# Fitting a minibinder to geranylgeranyl pyrophosphate synthase

How can two short helices cover an uneven, oily surface while accommodating the histidines and charged groups scattered around it? This site on geranylgeranyl pyrophosphate synthase from Linum tenue poses that problem for a 63-residue minibinder. All structures and binding outcomes here are computed, not measured.

Target sequence: MLTKADRVNAALDQSIPLAHPIKIHEAMRYSLLAGGKRVRPVLCLAACEMVGGDESLALPMACATEMIHTMSLIHDDLPDLEYIHIHKTARLLEAAVVCGAILGGADDESVERARRYSRCVGLLFQVVDDILDAGKDLASDKATYPKLLGLEGARRFAAELVDRANGELAGFDPAKAAPLYHFANYIATRQN

Starting binder: QKFTKEQALKRVERISDALLDVLEDFIDDDGGGDDDDDFDEIFYYLKLYVYRLMYKEAMKLFQ

Here is the predicted structure of the unmutated complex.
């Protein structure tokens, strides 16, 4: 049985065949197919299924968001760009989830629930990143959630964001929404 | 209450345009490059494949 990530990997492989210029296509394939968790494309497929659609309807869009994500990783070595990439990464997550729901045939209300879920999770991602990095970036002038709320305040805000995200999923079939529940909990509890 | 096929494609097109704006921002930020031509070519071809997926392949699924 293939996972959603396996289906994304196969579709990405088919999307960029070896073609001229060969060296450039090899480099693109290496960067894109080097592996990864495939978070954004998997959520795109999962959102499509949550609203009752067939995931194959969302697969081209899932691949496109992963290509954009791969392009963002090429530039992430600069500190100022890392902050910008985190915010742009949250926008890519929202677009992936919302487009998955749309392509799955959701009505307006279900699309907005998916959007609010994705915004909660995108912010949760940022809050947890800030908590995990608190020792490294405390000397910088960057505003982070631990600097604004205290470390315990940031942890409470993360828990609130999980509750908000889960609340947006409550109107969907729990079995079909399970991957999105799992993702919110994974982000909230990750150690790295 | 559900979107018709045409309504769904129009809404995905609007989101696709927003993602292309994000893509253009990355290309503009890379413009400090007197780096090698291979780097610029990787971005060029990835942009073409993103465009194909977002406009051509998505359209096929709803025909």

Each step alters the best design so far. Swapped residues are always the binder's, and the residues they touch are the target's.

## Step 1

Problem: I15 rests against target A95, V98 and C99, D25 grazes K88, and Y49 hydrogen-bonds to H25. Should I15P/D25E/Y49F go into affinity maturation?

Solution: No; predicted binding weakens. No reliable pose emerges. Proline probably disrupts the first helix, and phenylalanine lacks tyrosine's hydrogen-bonding hydroxyl.

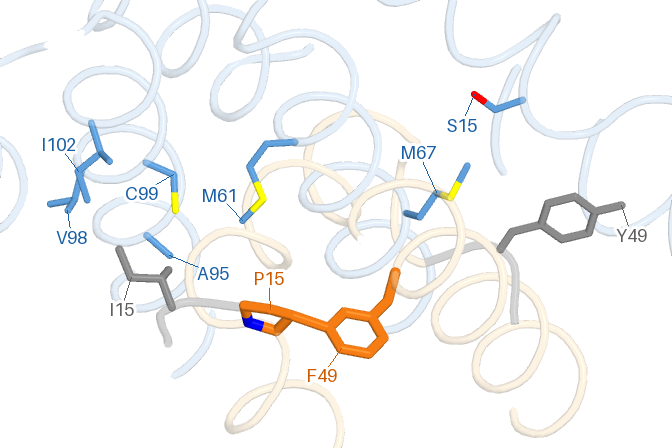
Y49F and I15P overlaid on the earlier pose, with old side chains gray, new ones orange, and target residues, including M67 and C99, blue. Dashes in these pictures mark polar contacts in a single prediction; only those that persist from model to model count as bonds in the text.

## Step 2

Problem: K2 brushes the target's G105–D107 loop, D30 hydrogen-bonds to H75, and R52 has no stable partner. How does K2P/D30A/R52Q affect binding?

Solution: Unfavourably: modelled binding suffers. The pose is uncertain, but alanine's inability to keep that hydrogen bond may contribute.

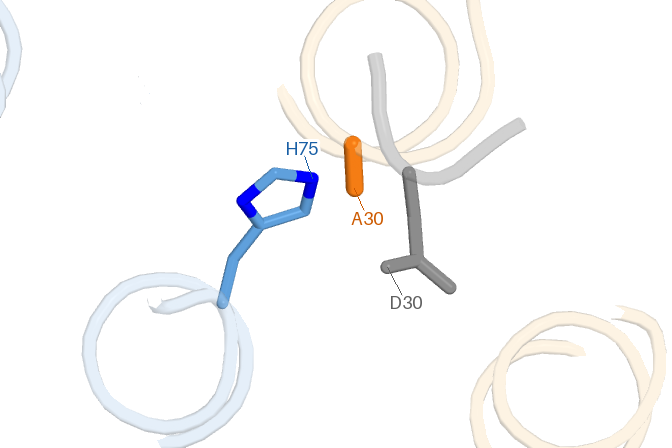
D30A beside target H75.

## Step 3

Problem: R11 forms a salt bridge with target D108, L19 touches I68, L92 and A95, and F62 makes no lasting contact. Which binds more tightly, R11E/L19Q/F62Y or the best design so far?

Solution: The existing design, by prediction. The variant cannot be placed reliably. Glutamate may repel D108, and polar glutamine probably suits the oily patch poorly.

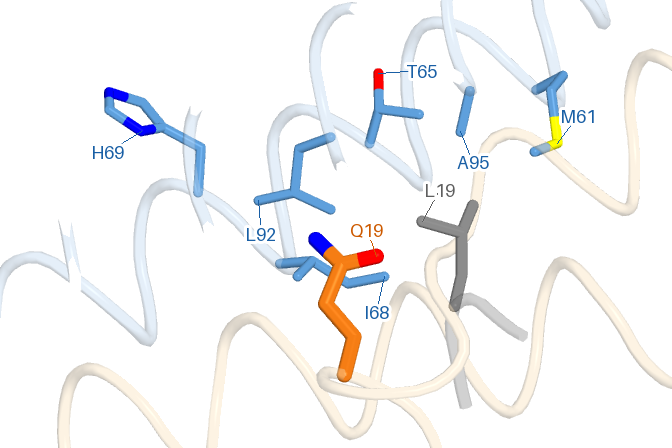
L19Q overlaid on the earlier pose, near target I68, L92 and A95.

## Step 4

Problem: F3 lies against target I102, A106, D108 and V111, D30 meets H75, and M59 lacks a steady partner. What is the expected effect of F3Y/D30Y/M59E?

Solution: Essentially none, so the starting design stays. In a shifted pose, Y30 touches target S72, H75 and L81 while Y3 disengages, perhaps cancelling any gain.

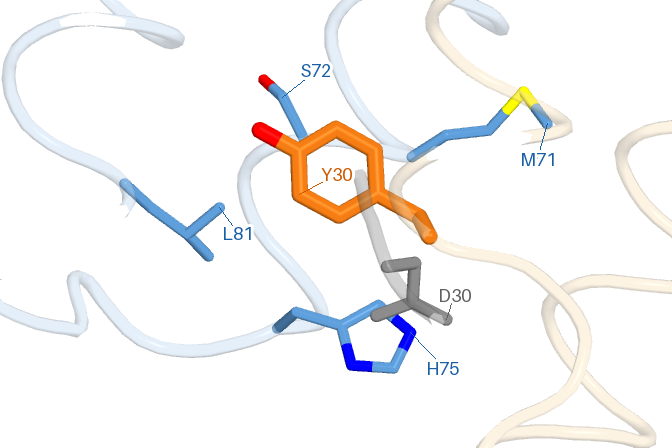
D30Y near target S72, H75 and L81, with the old binder overlaid on the new pose.

## Step 5

Problem: A8 skims target I102, M54 contacts M61 and A64, and binder L61 grazes target L57. Does binding survive A8Y/M54Y/L61V intact?

Solution: Yes, it is predicted to be about the same, and the swaps are not kept. All three positions lose contact, but the pose shifts and binder R14 pairs with target D108, possibly compensating.

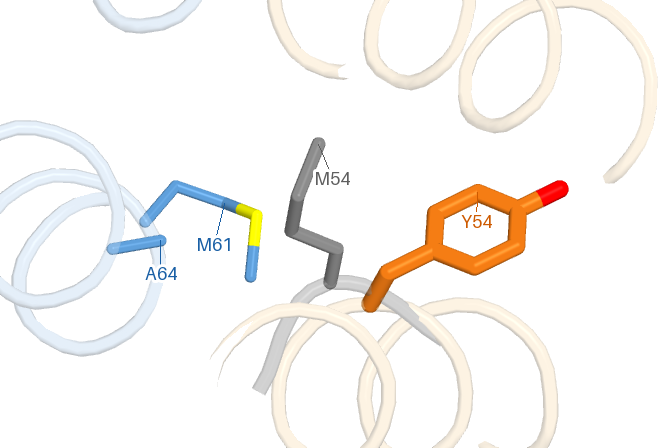
M54Y beside target M61 and A64.

## Step 6

Problem: On the second helix, I42 touches target I24 and A27, L46 touches M28 and M71, and E57 touches P60. Would I42V/L46M/E57V improve our hit?

Solution: Yes, a large predicted improvement, and all three swaps carry forward. The pose shifts: V42 keeps target I24, M46 adds M67, and V57 adds M61 and L103. Flexible methionine and the removal of a charge plausibly suit this nonpolar surface, though no swap is tested alone.

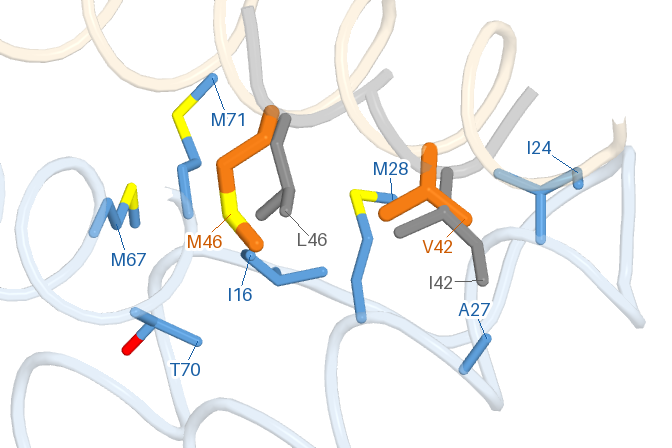
L46M and I42V among target I24, M28, M67 and M71.

## Step 7

Problem: R11 hydrogen-bonds to the backbone of target I102, L19 meets M61 and I68, and F43 covers M71, I74 and H75. Should R11M/L19P/F43V advance?

Solution: No; computed binding falls sharply. No dependable pose is found. Proline likely distorts the helix, while the other swaps remove hydrogen-bond donors and aromatic bulk.

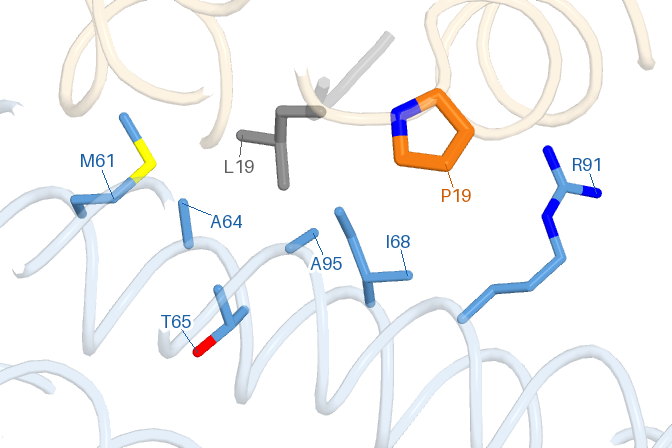
L19P overlaid on the earlier pose, near target M61 and I68.

## Step 8

Problem: Q1 brushes target L57, F3 contacts G105, and I15 sits among M61, C99, I102 and L103. What does Q1R/F3Y/I15M do to binding?

Solution: Predicted binding improves, and the swaps are kept. M15 retains all but target M61, while R1 and Y3 make little contact. New interactions elsewhere may explain the gain: binder K10 pairs with target D108, and R11 hydrogen-bonds to the A106 backbone.

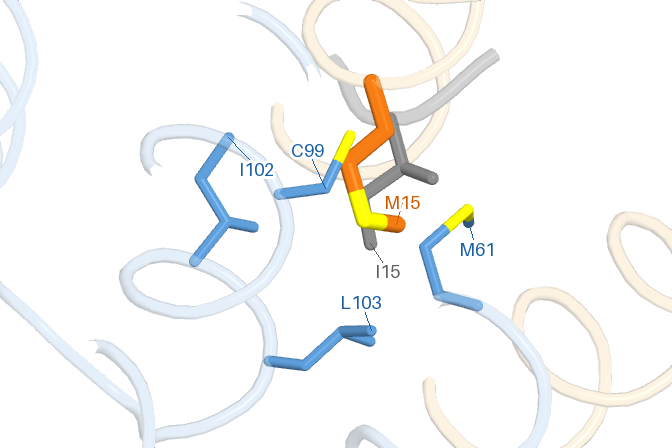
I15M among target M61, C99, I102 and L103.

## Step 9

Problem: R14 touches target I102 and V111 and pairs with E112, but lies near positive R115; L19 meets M61 and I68. Which binds more tightly, R14I/L19I or the best design so far?

Solution: The variant, by prediction, so it takes over. I14 keeps target I102, I19 keeps both partners, and binder Y3 gains a hydrogen bond to the I102 backbone. That bond and relief of charge repulsion may both help.

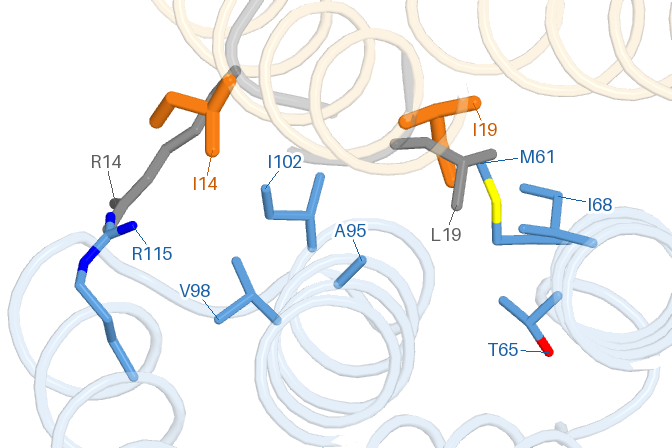
L19I and R14I with target M61, I68, I102 and R115.

## Step 10

Problem: I19 contacts target M61 and I68, while F26 lies on M71, S72 and H75. What should we expect from I19F/F26Q?

Solution: It is expected to diminish binding. F19 adds target A64, T65, A95 and C99; Q26 hydrogen-bonds to the S72 backbone but loses H75. Crowding at position 19, loss of the ring at 26, or binder D25's broken salt bridge with target K88 may outweigh these gains.

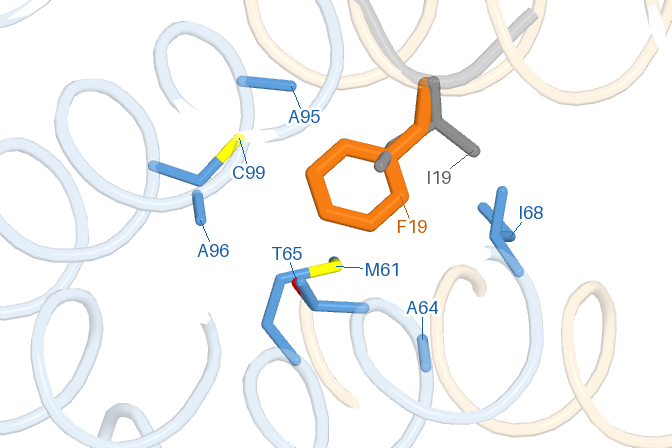
I19F among target M61, A64, I68, A95 and C99.

## Step 11

Problem: I19 meets target M61 and I68, L23 meets I68 and M71, and binder L61 touches L103. Does binding survive I19L/L23A/L61F intact?

Solution: No, modelled binding weakens greatly. L19 and F61 gain neighbours, but A23 and binder F26 both lose target M71. Alanine may leave a gap in the hydrophobic interface.

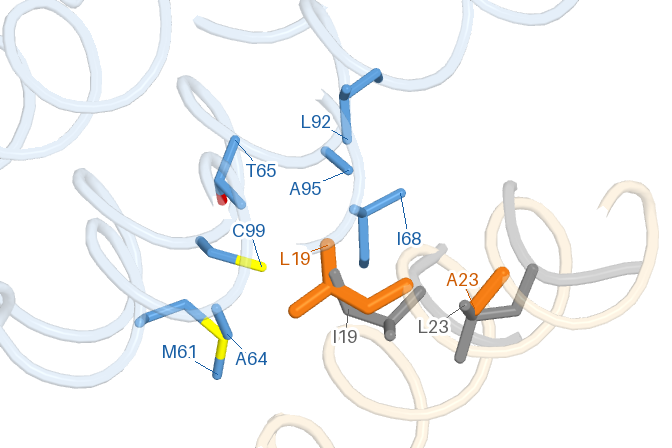
I19L and L23A near target M61, I68, A95 and C99.

## Step 12

Problem: L53 nestles against target P60, C63, A64 and M67, while K60 has no regular partner. Would L53N/K60I improve our hit?

Solution: No, the prediction is a lateral change, which is not adopted. N53 keeps only target P60, but I60 reaches L57, P60 and L103, perhaps replacing the lost packing.

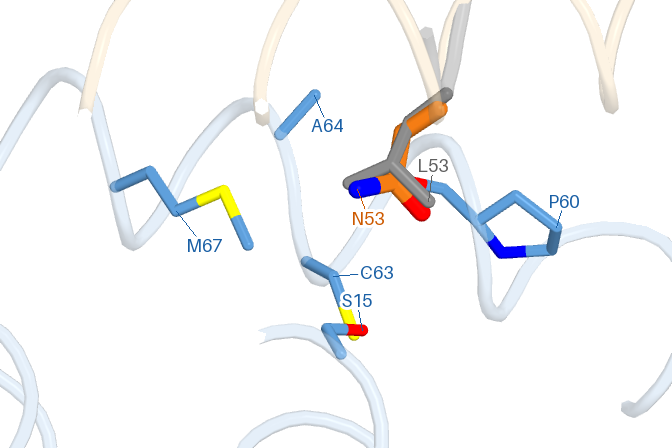
L53N near target P60, C63, A64 and M67.

## Step 13

Problem: V22 touches target I68, R91 and L92, V50 touches A64, M67 and I68, and K56 touches P60. Should V22L/V50A/K56R go into affinity maturation?

Solution: Optional; predicted binding seems unaffected, and the swaps are left out. L22 keeps the same partners, A50 loses target I68, and R56 disengages. Small packing gains elsewhere may offset the losses.

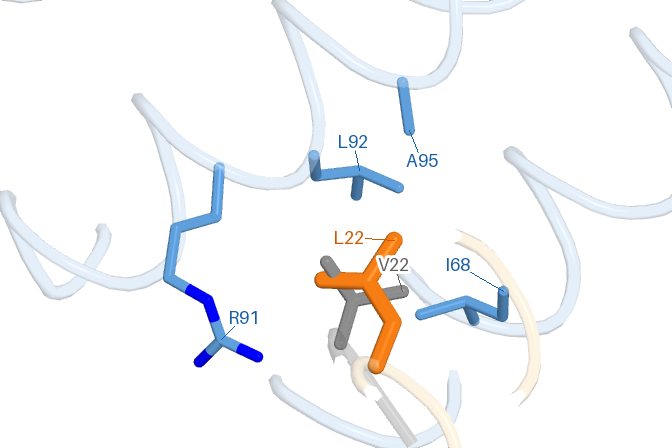
V22L beside target I68, R91 and L92.

## Step 14

Problem: Y3 hydrogen-bonds to the target backbone at I102 and A106, R11 engages A106 and D108, and K47 leans on M71. How does Y3M/R11T/K47E affect binding?

Solution: Very unfavourably: computed binding suffers badly. M3 touches target L103, T11 touches C99, I102 and L103, and E47 keeps M71. This packing apparently cannot replace the lost hydrogen bonds and salt bridge.

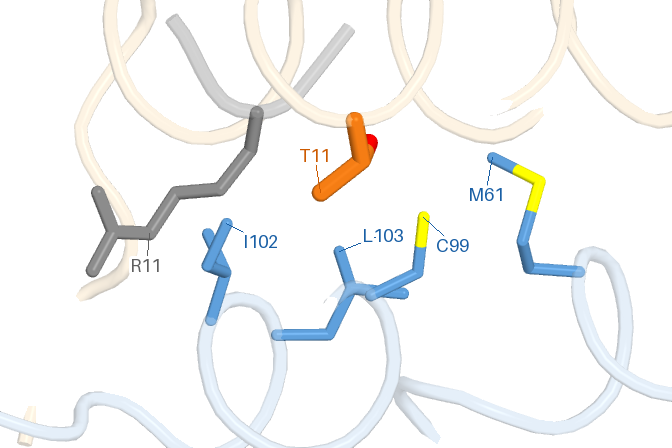
R11T near target C99, I102 and L103, with the old binder overlaid on the new pose.

## Step 15

Problem: I19 rests on target M61 and I68, and V22 on I68, R91 and L92. Which binds more tightly, I19L/V22L or the best design so far?

Solution: Neither; they are predicted to be equivalent, so the design stays. L19 keeps only target M61, while L22 retains its neighbours. Both sites seem to tolerate a similar aliphatic side chain.

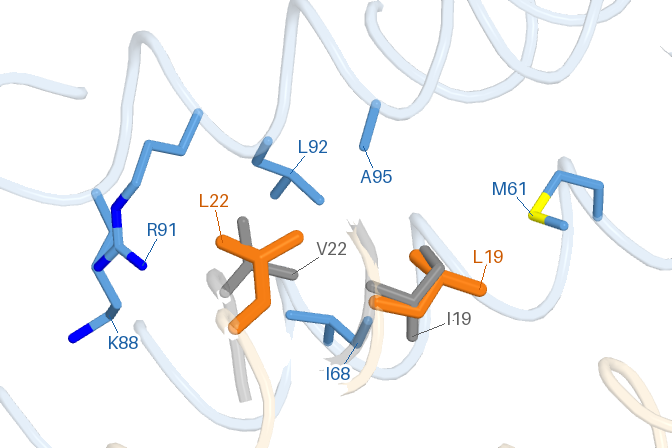
V22L and I19L near target M61, I68, R91 and L92.

## Step 16

Problem: Y3 bonds to the backbone of target I102 and A106, and M15 contacts C99, I102 and L103. What is the expected effect of Y3F/M15I?

Solution: It is expected to diminish binding greatly. I15 keeps the same partners, but F3 touches only target G105. The missing hydroxyl is a likely cause, although isoleucine's different shape could also matter.

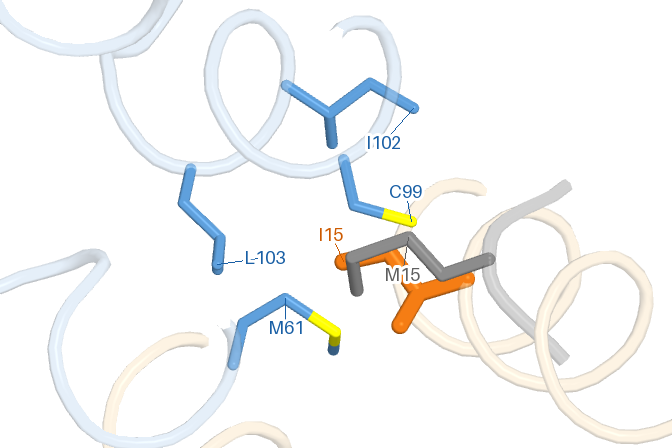
M15I beside target C99, I102 and L103.

## Step 17

Problem: Y3 holds the target backbone at I102 and A106, L23 meets I68 and M71, and D29 hydrogen-bonds to H75. Does binding survive Y3W/L23F/D29G intact?

Solution: No, it is predicted to weaken. F23 keeps its partners, but W3 touches only target G105 and G29 releases H75. The lost hydrogen bonds probably contribute.

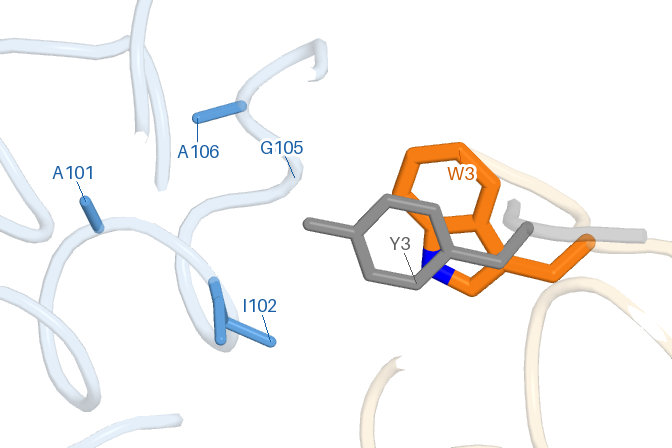
Y3W near target I102, G105 and A106.

## Step 18

Problem: A18 faces target A95, I19 contacts M61 and I68, and V42 touches I24. Would A18M/I19R/V42L improve our hit?

Solution: No, a large predicted setback. M18 adds target E94 and V98, L42 moves to A27 and M28, and R19 finds no stable partner. Arginine's charge probably fits this oily patch poorly, though the other swaps' bulk may also interfere.

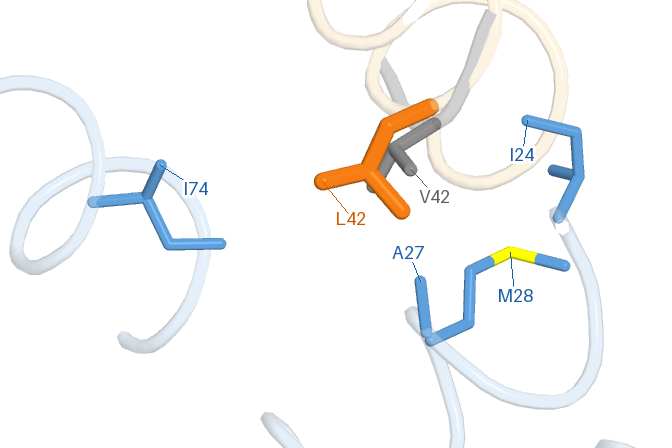
V42L near target I24, A27 and M28.

## What this target wants

The best design combines steps 6, 8 and 9. It is predicted to bind far better than the start, with a confidently modelled interface.

Final binder: RKYTKEQALKRVEIMSDAILDVLEDFIDDDGGGDDDDDFDEVFYYMKLYVYRLMYKVAMKLFQ

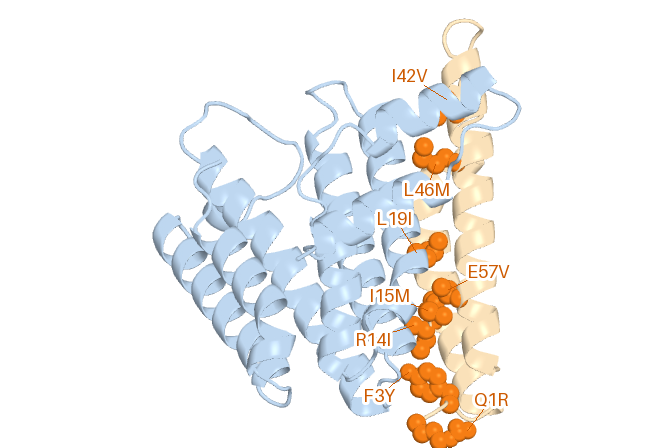
The final complex, with the target pale blue, the binder pale orange, and side chains changed from the start as orange spheres.

The predictions favor a hydrophobic face across both binder helices. On the first, M15, isoleucine or leucine at 19, L23 and aromatic F26 cover the target from L103 across I68 to H75, with uncharged I14 beside I102. On the second, V42, M46 and V57 are favored as a set, while F43 and Y49 supply aromatic packing. Positions 22, 50 and 53 appear more forgiving, at least when contacts are gained elsewhere.

They also favor polar anchors at the edges: binder Y3 bonding to the target backbone at I102 and A106, R11 pairing with D108, and a loop aspartate meeting H75.

They disfavor variants with proline in the first helix, polar, charged or aromatic residues at 19, alanine at 23, or those anchors stripped away. Because swaps always come in groups, each single-position preference remains an inference.